The target is 50S ribosomal protein L29 from a Micrarchaeota archaeon: MAVIKKNELKEMSAKAAQAKIADLEKAILELHGEGKREKVKPLRRTIAKLKTHIGQVMASTGEKPKV

The starting antibody Fv, numbered sequentially along each chain, is: VH: QVQLQQPGAELVKPGASVKLSCKASGYTFTDYIMHWVKQRPGRGLEWIGRINAGSGDTKYNEKFKSKATLTVDKPSSTAYMQLSSLTSEDSAVYYCARGQYYGESAFQYWGQGTTLTVSS VL: QAVVTQESALTTSPGETVTLTCRSSTGAITENHTLNWVQEKPDHLFTGLIGGISNRAPGVPARFSGSLIGDKAALTITGAQTEDEAIYFCALLHNYRWVFGGGTKLTVL

In silico complex, binder last:
Amino acid sequence: MAVIKKNELKEMSAKAAQAKIADLEKAILELHGEGKREKVKPLRRTIAKLKTHIGQVMASTGEKPKV
Amino acid sequence: QVQLQQPGAELVKPGASVKLSCKASGYTFTDYIMHWVKQRPGRGLEWIGRINAGSGDTKYNEKFKSKATLTVDKPSSTAYMQLSSLTSEDSAVYYCARGQYYGESAFQYWGQGTTLTVSS
Amino acid sequence: QAVVTQESALTTSPGETVTLTCRSSTGAITENHTLNWVQEKPDHLFTGLIGGISNRAPGVPARFSGSLIGDKAALTITGAQTEDEAIYFCALLHNYRWVFGGGTKLTVL
């Protein structure tokens, strides 16, 4: 499941990406609680993409990105 | 207090190169991104590019990729933009600008600008 | 490539509310975009006003606010003052590169 559209990511703010990560982390907790751990991988991949995107936005705005 | 100091004017001949400076003070220079912006009368603002003062990583507007080179000198907290092969189209006011924290603001603090005149 | 469009000029009077807009050729501007508003006063005096859609920079008067109106970003000055006569630029972050609008010349008579 594509959680984030490619064109949407090109213009997504760091704040919006952080909020999306929080939503995905909540969804991962629900999947663990339901014993559906095999469904977590796509969500973690999306979180990784969002974290990379946040670093790029911060590099394009004001503060040096942090790892 | 954040300050970005730029020379007021530069006069250069066509075909030459120039290195414009932007001396930063009032903050930790290497923690921030420095942007460069061109202004010509009646033509608004053009984003030239930016440099990470810590890593030296750069990104450019494609229009300026063969014209401008951004560098920093960390010990002096100074950002530089070199403009090459100067023509009259390069006559403009050039600004450095620094953003604010949180990934939302790129143009909060500005230098006073350097007026570059390319004249034979 | 994104093109950012602003009104070229607007006129208002002291005490009036005026709204400047900023439109993107790539589609609607939303709360999920990164956009800055910048003020240029005479003699090349530039100041950042708004980061993101609505975050006022420190020291910027409260009469300046950022918002969304339909598909556009908006800068509203509530109770315009004569010192607000300036050129206002918006800048949009697209694919990690900044695109400035053409600027709006605000006259306060």

Every structure and binding outcome here is a computed prediction, not a measurement.

Problem: What does light N32V do in CDR-L1?

Solution: The modelled interaction gets weaker. N32 makes a backbone hydrogen bond with target S13 and rests against A16, while the valine variant has no reliable pose. A branched side chain may suit this backbone geometry poorly. The starting design remains the parent.

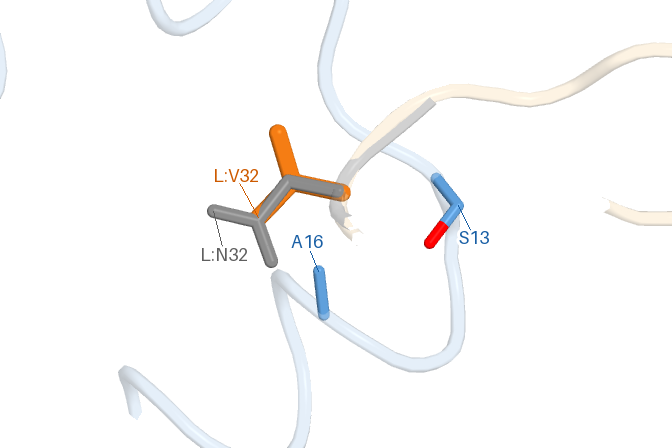
Light N32V near target S13 and A16, with the old side chain gray, the new one orange and target residues blue. Dashes in these pictures mark polar contacts in a single prediction; a bond that most other predictions lack is treated as absent in the text.

Problem: How does light H33K/T34V change things in the same loop?

Solution: It is far superior by the score and becomes the parent. Lysine replaces histidine's hydrogen bond to target E11 with a salt bridge, and valine packs against S13, which threonine only grazed. Heavy E104 also gains a hydrogen bond to the A14 backbone. Charge pairing and closer packing could both contribute.

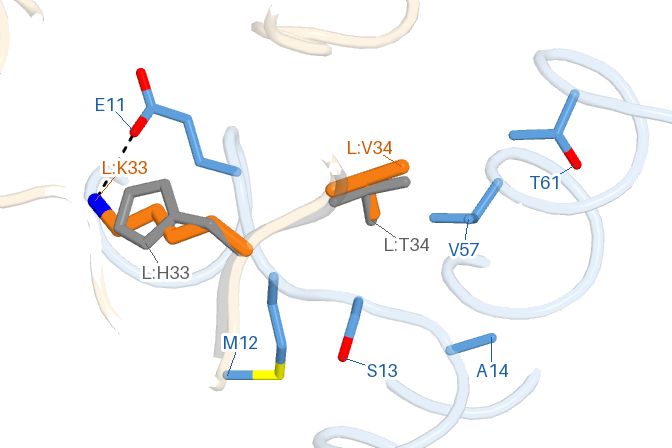
Light H33K/T34V with target E11, M12, S13, A14, V57 and T61.

Problem: What about heavy G99F with light Y96H, one in each CDR3?

Solution: The pair is expected to hurt badly, and no dependable pose emerges. Y96 hydrogen-bonds to target H53 and lies against H53 and Q56, which the smaller histidine may not manage. Phenylalanine could also crowd the spot near T61 and G62.

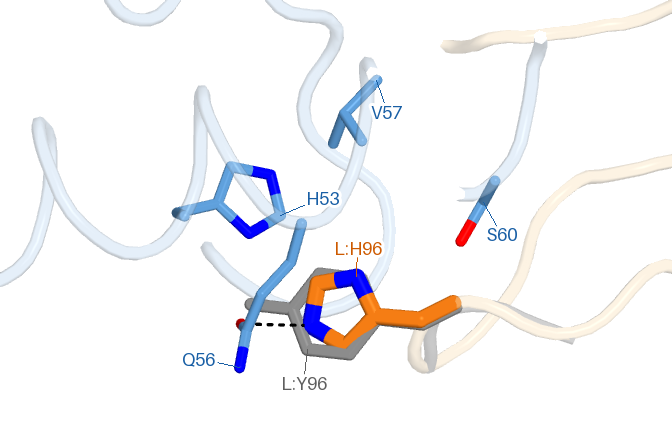
Light Y96H with target H53, Q56, V57 and S60.

Problem: How does heavy Y101W with light V34A fare?

Solution: The modelled interaction gets much weaker. Y101, in CDR-H3, only skims target G62 to K64, while V34 packs against S13. Alanine may be too small to do the same, but without a trustworthy pose the blame cannot be assigned.

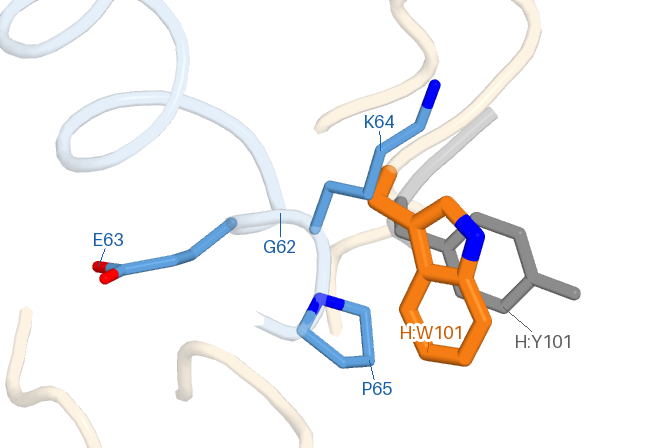
Heavy Y101W with target G62, E63, K64 and P65.

Problem: What follows from heavy D31N with light T26D, one in each CDR1?

Solution: This variant is far inferior by the score. Asparagine gives up the salt bridge to target K64, and aspartate puts a negative charge beside E11, where threonine made a hydrogen bond. Both changes look electrostatically unfavorable. Light H94 and N95 also lose contact with K10.

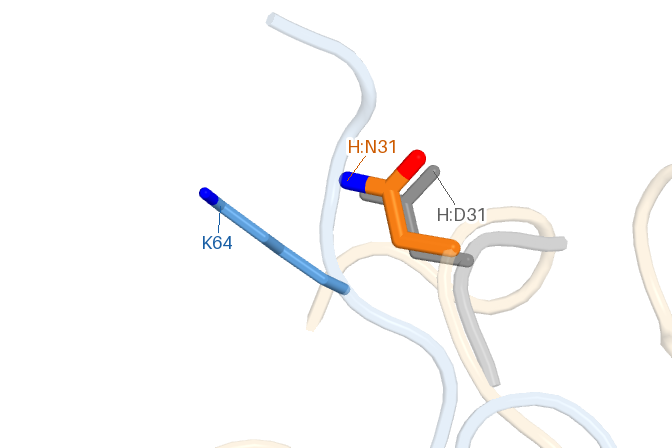
Heavy D31N with target K64.

Problem: What does light N95R do in CDR-L3?

Solution: It is expected to hurt a great deal. N95 sits against target K10 and shares a backbone hydrogen bond with it, whereas the variant's placement is uncertain. A long, positive side chain beside a lysine is a plausible cause.

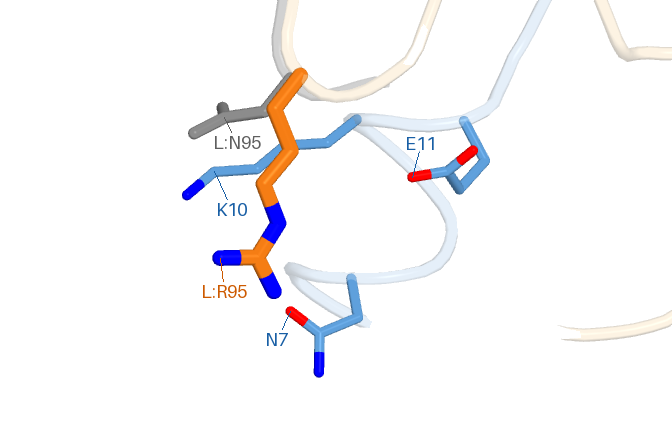
Light N95R with target N7, K10 and E11.

Problem: What happens with light V34T, which restores the starting residue?

Solution: The modelled interaction weakens. Threonine lets go of target S13, and heavy E104 loses its bond to A14, though some contacts form elsewhere. Since light K33 stays, valine earns credit of its own, probably because a methyl fits here better than a hydroxyl.

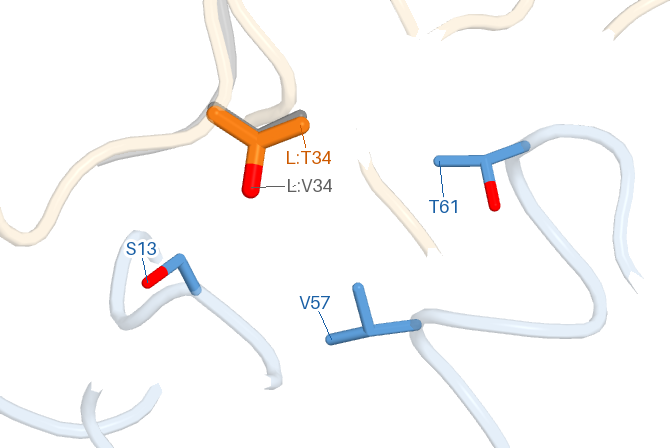
Light V34T with target S13, V57 and T61.

Problem: How does heavy S105V combine with light N95R?

Solution: The combination is far inferior by the score and yields no credible pose. S105, in CDR-H3, hardly reaches target T61 and G62. N95R already does similar damage alone, so little is learned about the valine.

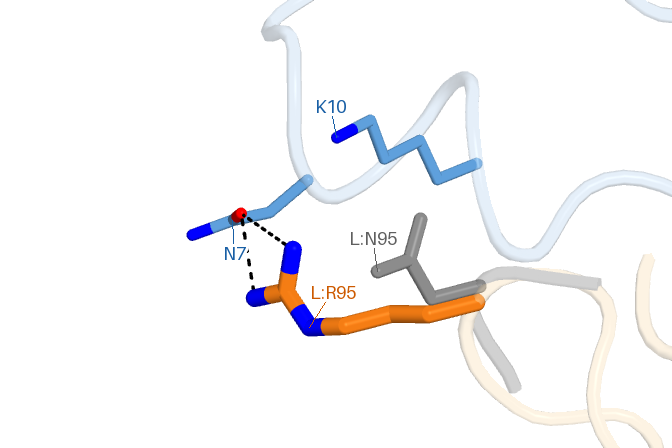
Light N95R with target N7 and K10.

Problem: What about heavy I33E with light L93Y?

Solution: The predicted interaction gets much weaker, with no settled pose. I33, in CDR-H1, packs against target A59, T61 and G62, an uncharged patch that offers glutamate no obvious partner. L93, in CDR-L3, rests on S60, where tyrosine may be too large.

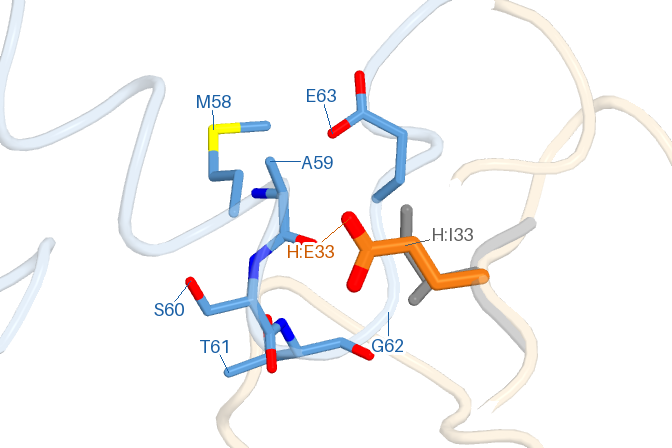
Heavy I33E, laid onto the parent's pose, with target M58 through E63.

Problem: What does heavy Y101W/G103S do in CDR-H3?

Solution: It is expected to help, and becomes the parent. The broad tryptophan ring lies along target G62, E63, K64 and P65, making much more contact than tyrosine. Heavy N52 gains a hydrogen bond to E63, and heavy D31 trades its K64 salt bridge for a backbone bond. Position 103 makes no lasting contact either way, but serine could shape the loop, so the credit stays with the pair. The earlier loss with Y101W may therefore owe more to light V34A.

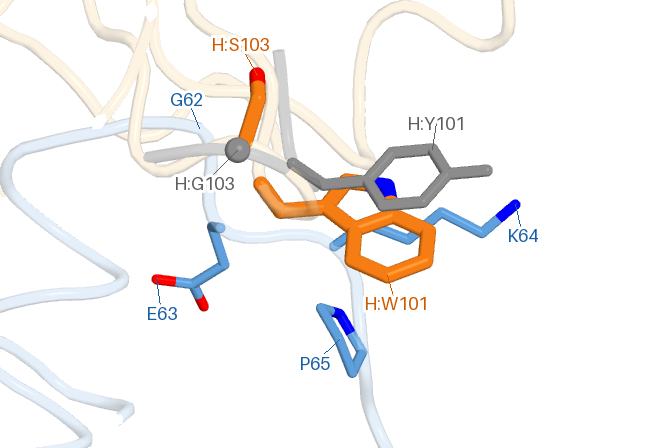
Heavy Y101W/G103S with target G62, E63, K64 and P65.

Problem: How does heavy I33R/G99S fare?

Solution: By the score, it is far inferior. Arginine hydrogen-bonds to the target A59 backbone but surrenders isoleucine's packing on T61 and E63 and its backbone bond to G62. Heavy H35 also loses its bond to T61. Serine, like glycine, only brushes the target, so arginine is the likelier cause.

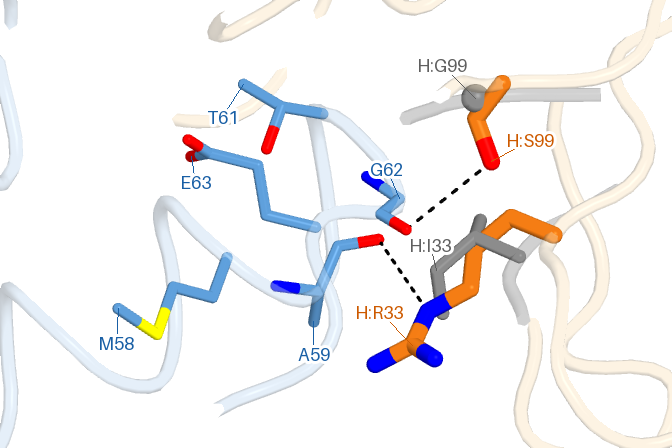
Heavy I33R/G99S with target M58, A59, T61, G62 and E63.

Problem: What comes of heavy H35Y/W101T?

Solution: The modelled interaction weakens sharply. In CDR-H1, tyrosine hydrogen-bonds to the backbone of target S60, T61 and G62, where histidine reached only T61. Threonine, however, replaces tryptophan's broad packing with a backbone bond to K64. Heavy I33 loses some packing, and heavy E104 ends up near the like-charged E63. The added hydrogen bonds apparently cannot compensate.

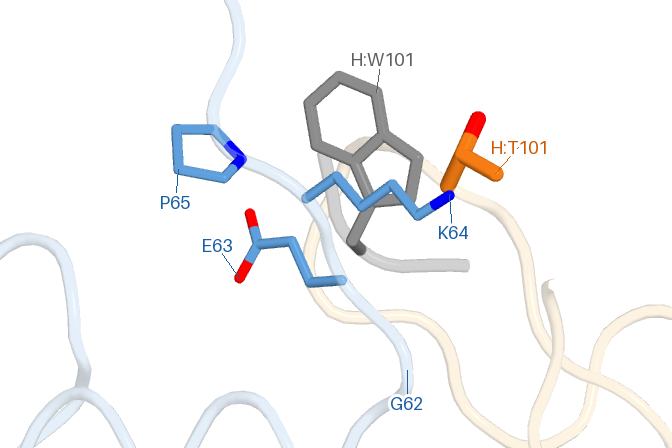
Heavy W101T with target G62, E63, K64 and P65.

Problem: What about heavy E104W with light L92R, both in CDR3 loops?

Solution: These mutations are expected to hurt severely. E104 hydrogen-bonds to the target A14 backbone, while L92 scarcely meets E11. Either bulky replacement might disturb the loops, but no reliable pose shows how.

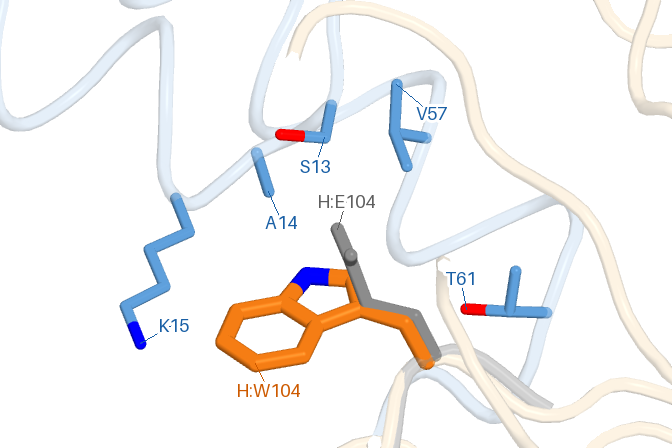
Heavy E104W with target S13, A14, K15, V57 and T61.

Problem: How does heavy D31Y with light N32I compare?

Solution: It is far inferior by the score, and its pose is unresolved. Tyrosine removes the charge that, in this parent, pairs with target K66. Isoleucine, like valine earlier, puts a branched hydrophobic group where asparagine hydrogen-bonds with S13. Either could be responsible.

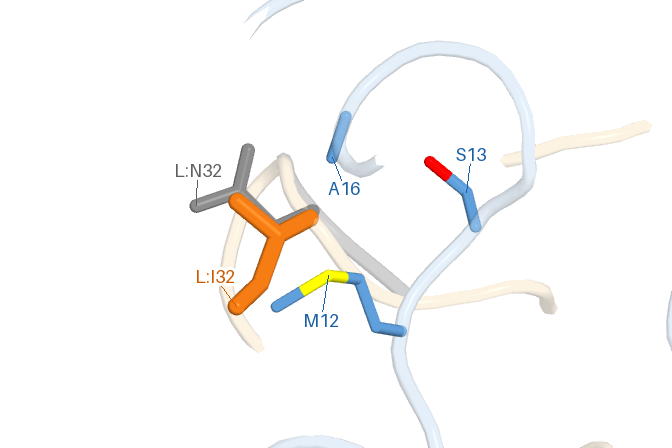
Light N32I with target M12, S13 and A16.

Problem: What does heavy I33V with light K33N do?

Solution: The modelled interaction gets far weaker. The shorter valine keeps target A59 and G62 but loses T61, E63 and the backbone bond to G62. Asparagine swaps the E11 salt bridge for a neutral hydrogen bond. Both reach and charge may matter.

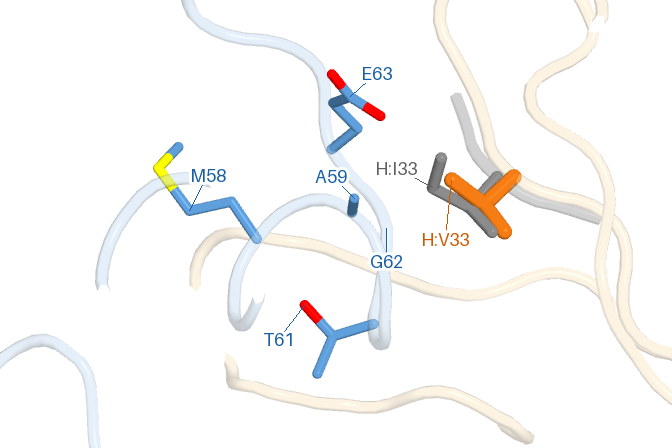
Heavy I33V with target M58, A59, T61, G62 and E63.

Problem: What happens with heavy Y102D in CDR-H3?

Solution: The mutation is expected to help and is carried forward. Neither residue holds a steady target contact, so the effect seems indirect. Heavy D31 swaps its backbone bond to target K64 for a salt bridge, and heavy Q100 gains a backbone bond to G62. Meanwhile heavy W101 leaves G62 and heavy E104 releases A14. These exchanges do not clearly explain the gain.

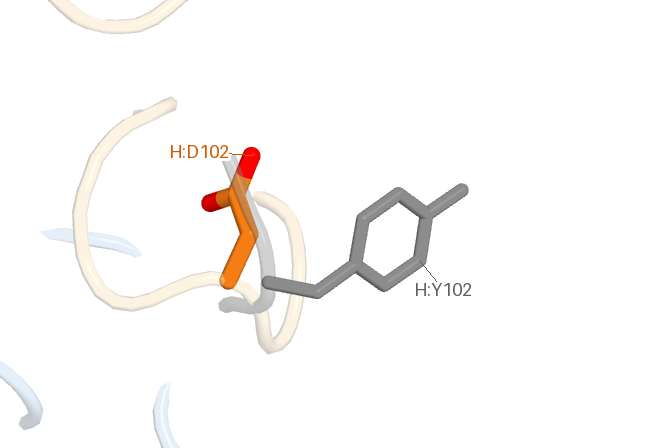
Heavy Y102D, with no target residue close enough to be drawn.

The best design carries light H33K/T34V and heavy Y101W/Y102D/G103S. It is far superior to the start by the score, with a confidently predicted interface: VH: QVQLQQPGAELVKPGASVKLSCKASGYTFTDYIMHWVKQRPGRGLEWIGRINAGSGDTKYNEKFKSKATLTVDKPSSTAYMQLSSLTSEDSAVYYCARGQWDSESAFQYWGQGTTLTVSS VL: QAVVTQESALTTSPGETVTLTCRSSTGAITENKVLNWVQEKPDHLFTGLIGGISNRAPGVPARFSGSLIGDKAALTITGAQTEDEAIYFCALLHNYRWVFGGGTKLTVL

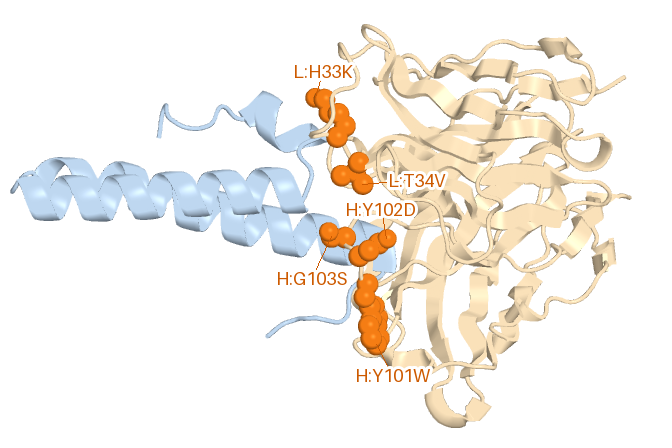
The final complex, with the target pale blue, the binder pale orange and side chains that differ from the start as orange spheres.

The predictions favor a binder that holds two stretches of this target. Around target K10 to A16, they favor lysine at light 33 and neutral hydrogen-bonding residues at light 26 and 94, all facing E11. Valine suits light 34 against S13, and asparagine suits light 32 and 95, where the backbones pair.

From target H53 to P65, they favor tyrosine at light 96 against H53 and Q56, and isoleucine at heavy 33 across the helix end. Heavy H35, heavy R50 and light W98 bond to the target backbone there. Beyond the helix, the preference is for tryptophan at heavy 101, alongside D102 and S103, and aspartate at heavy 31 for K64.

The clearest things to avoid are arginine at light 95, valine at light 32 and threonine at light 34. Paired mutations also argue, less firmly, against a negative charge beside E11, a charged or shorter residue at heavy 33, and losing the charge at heavy 31.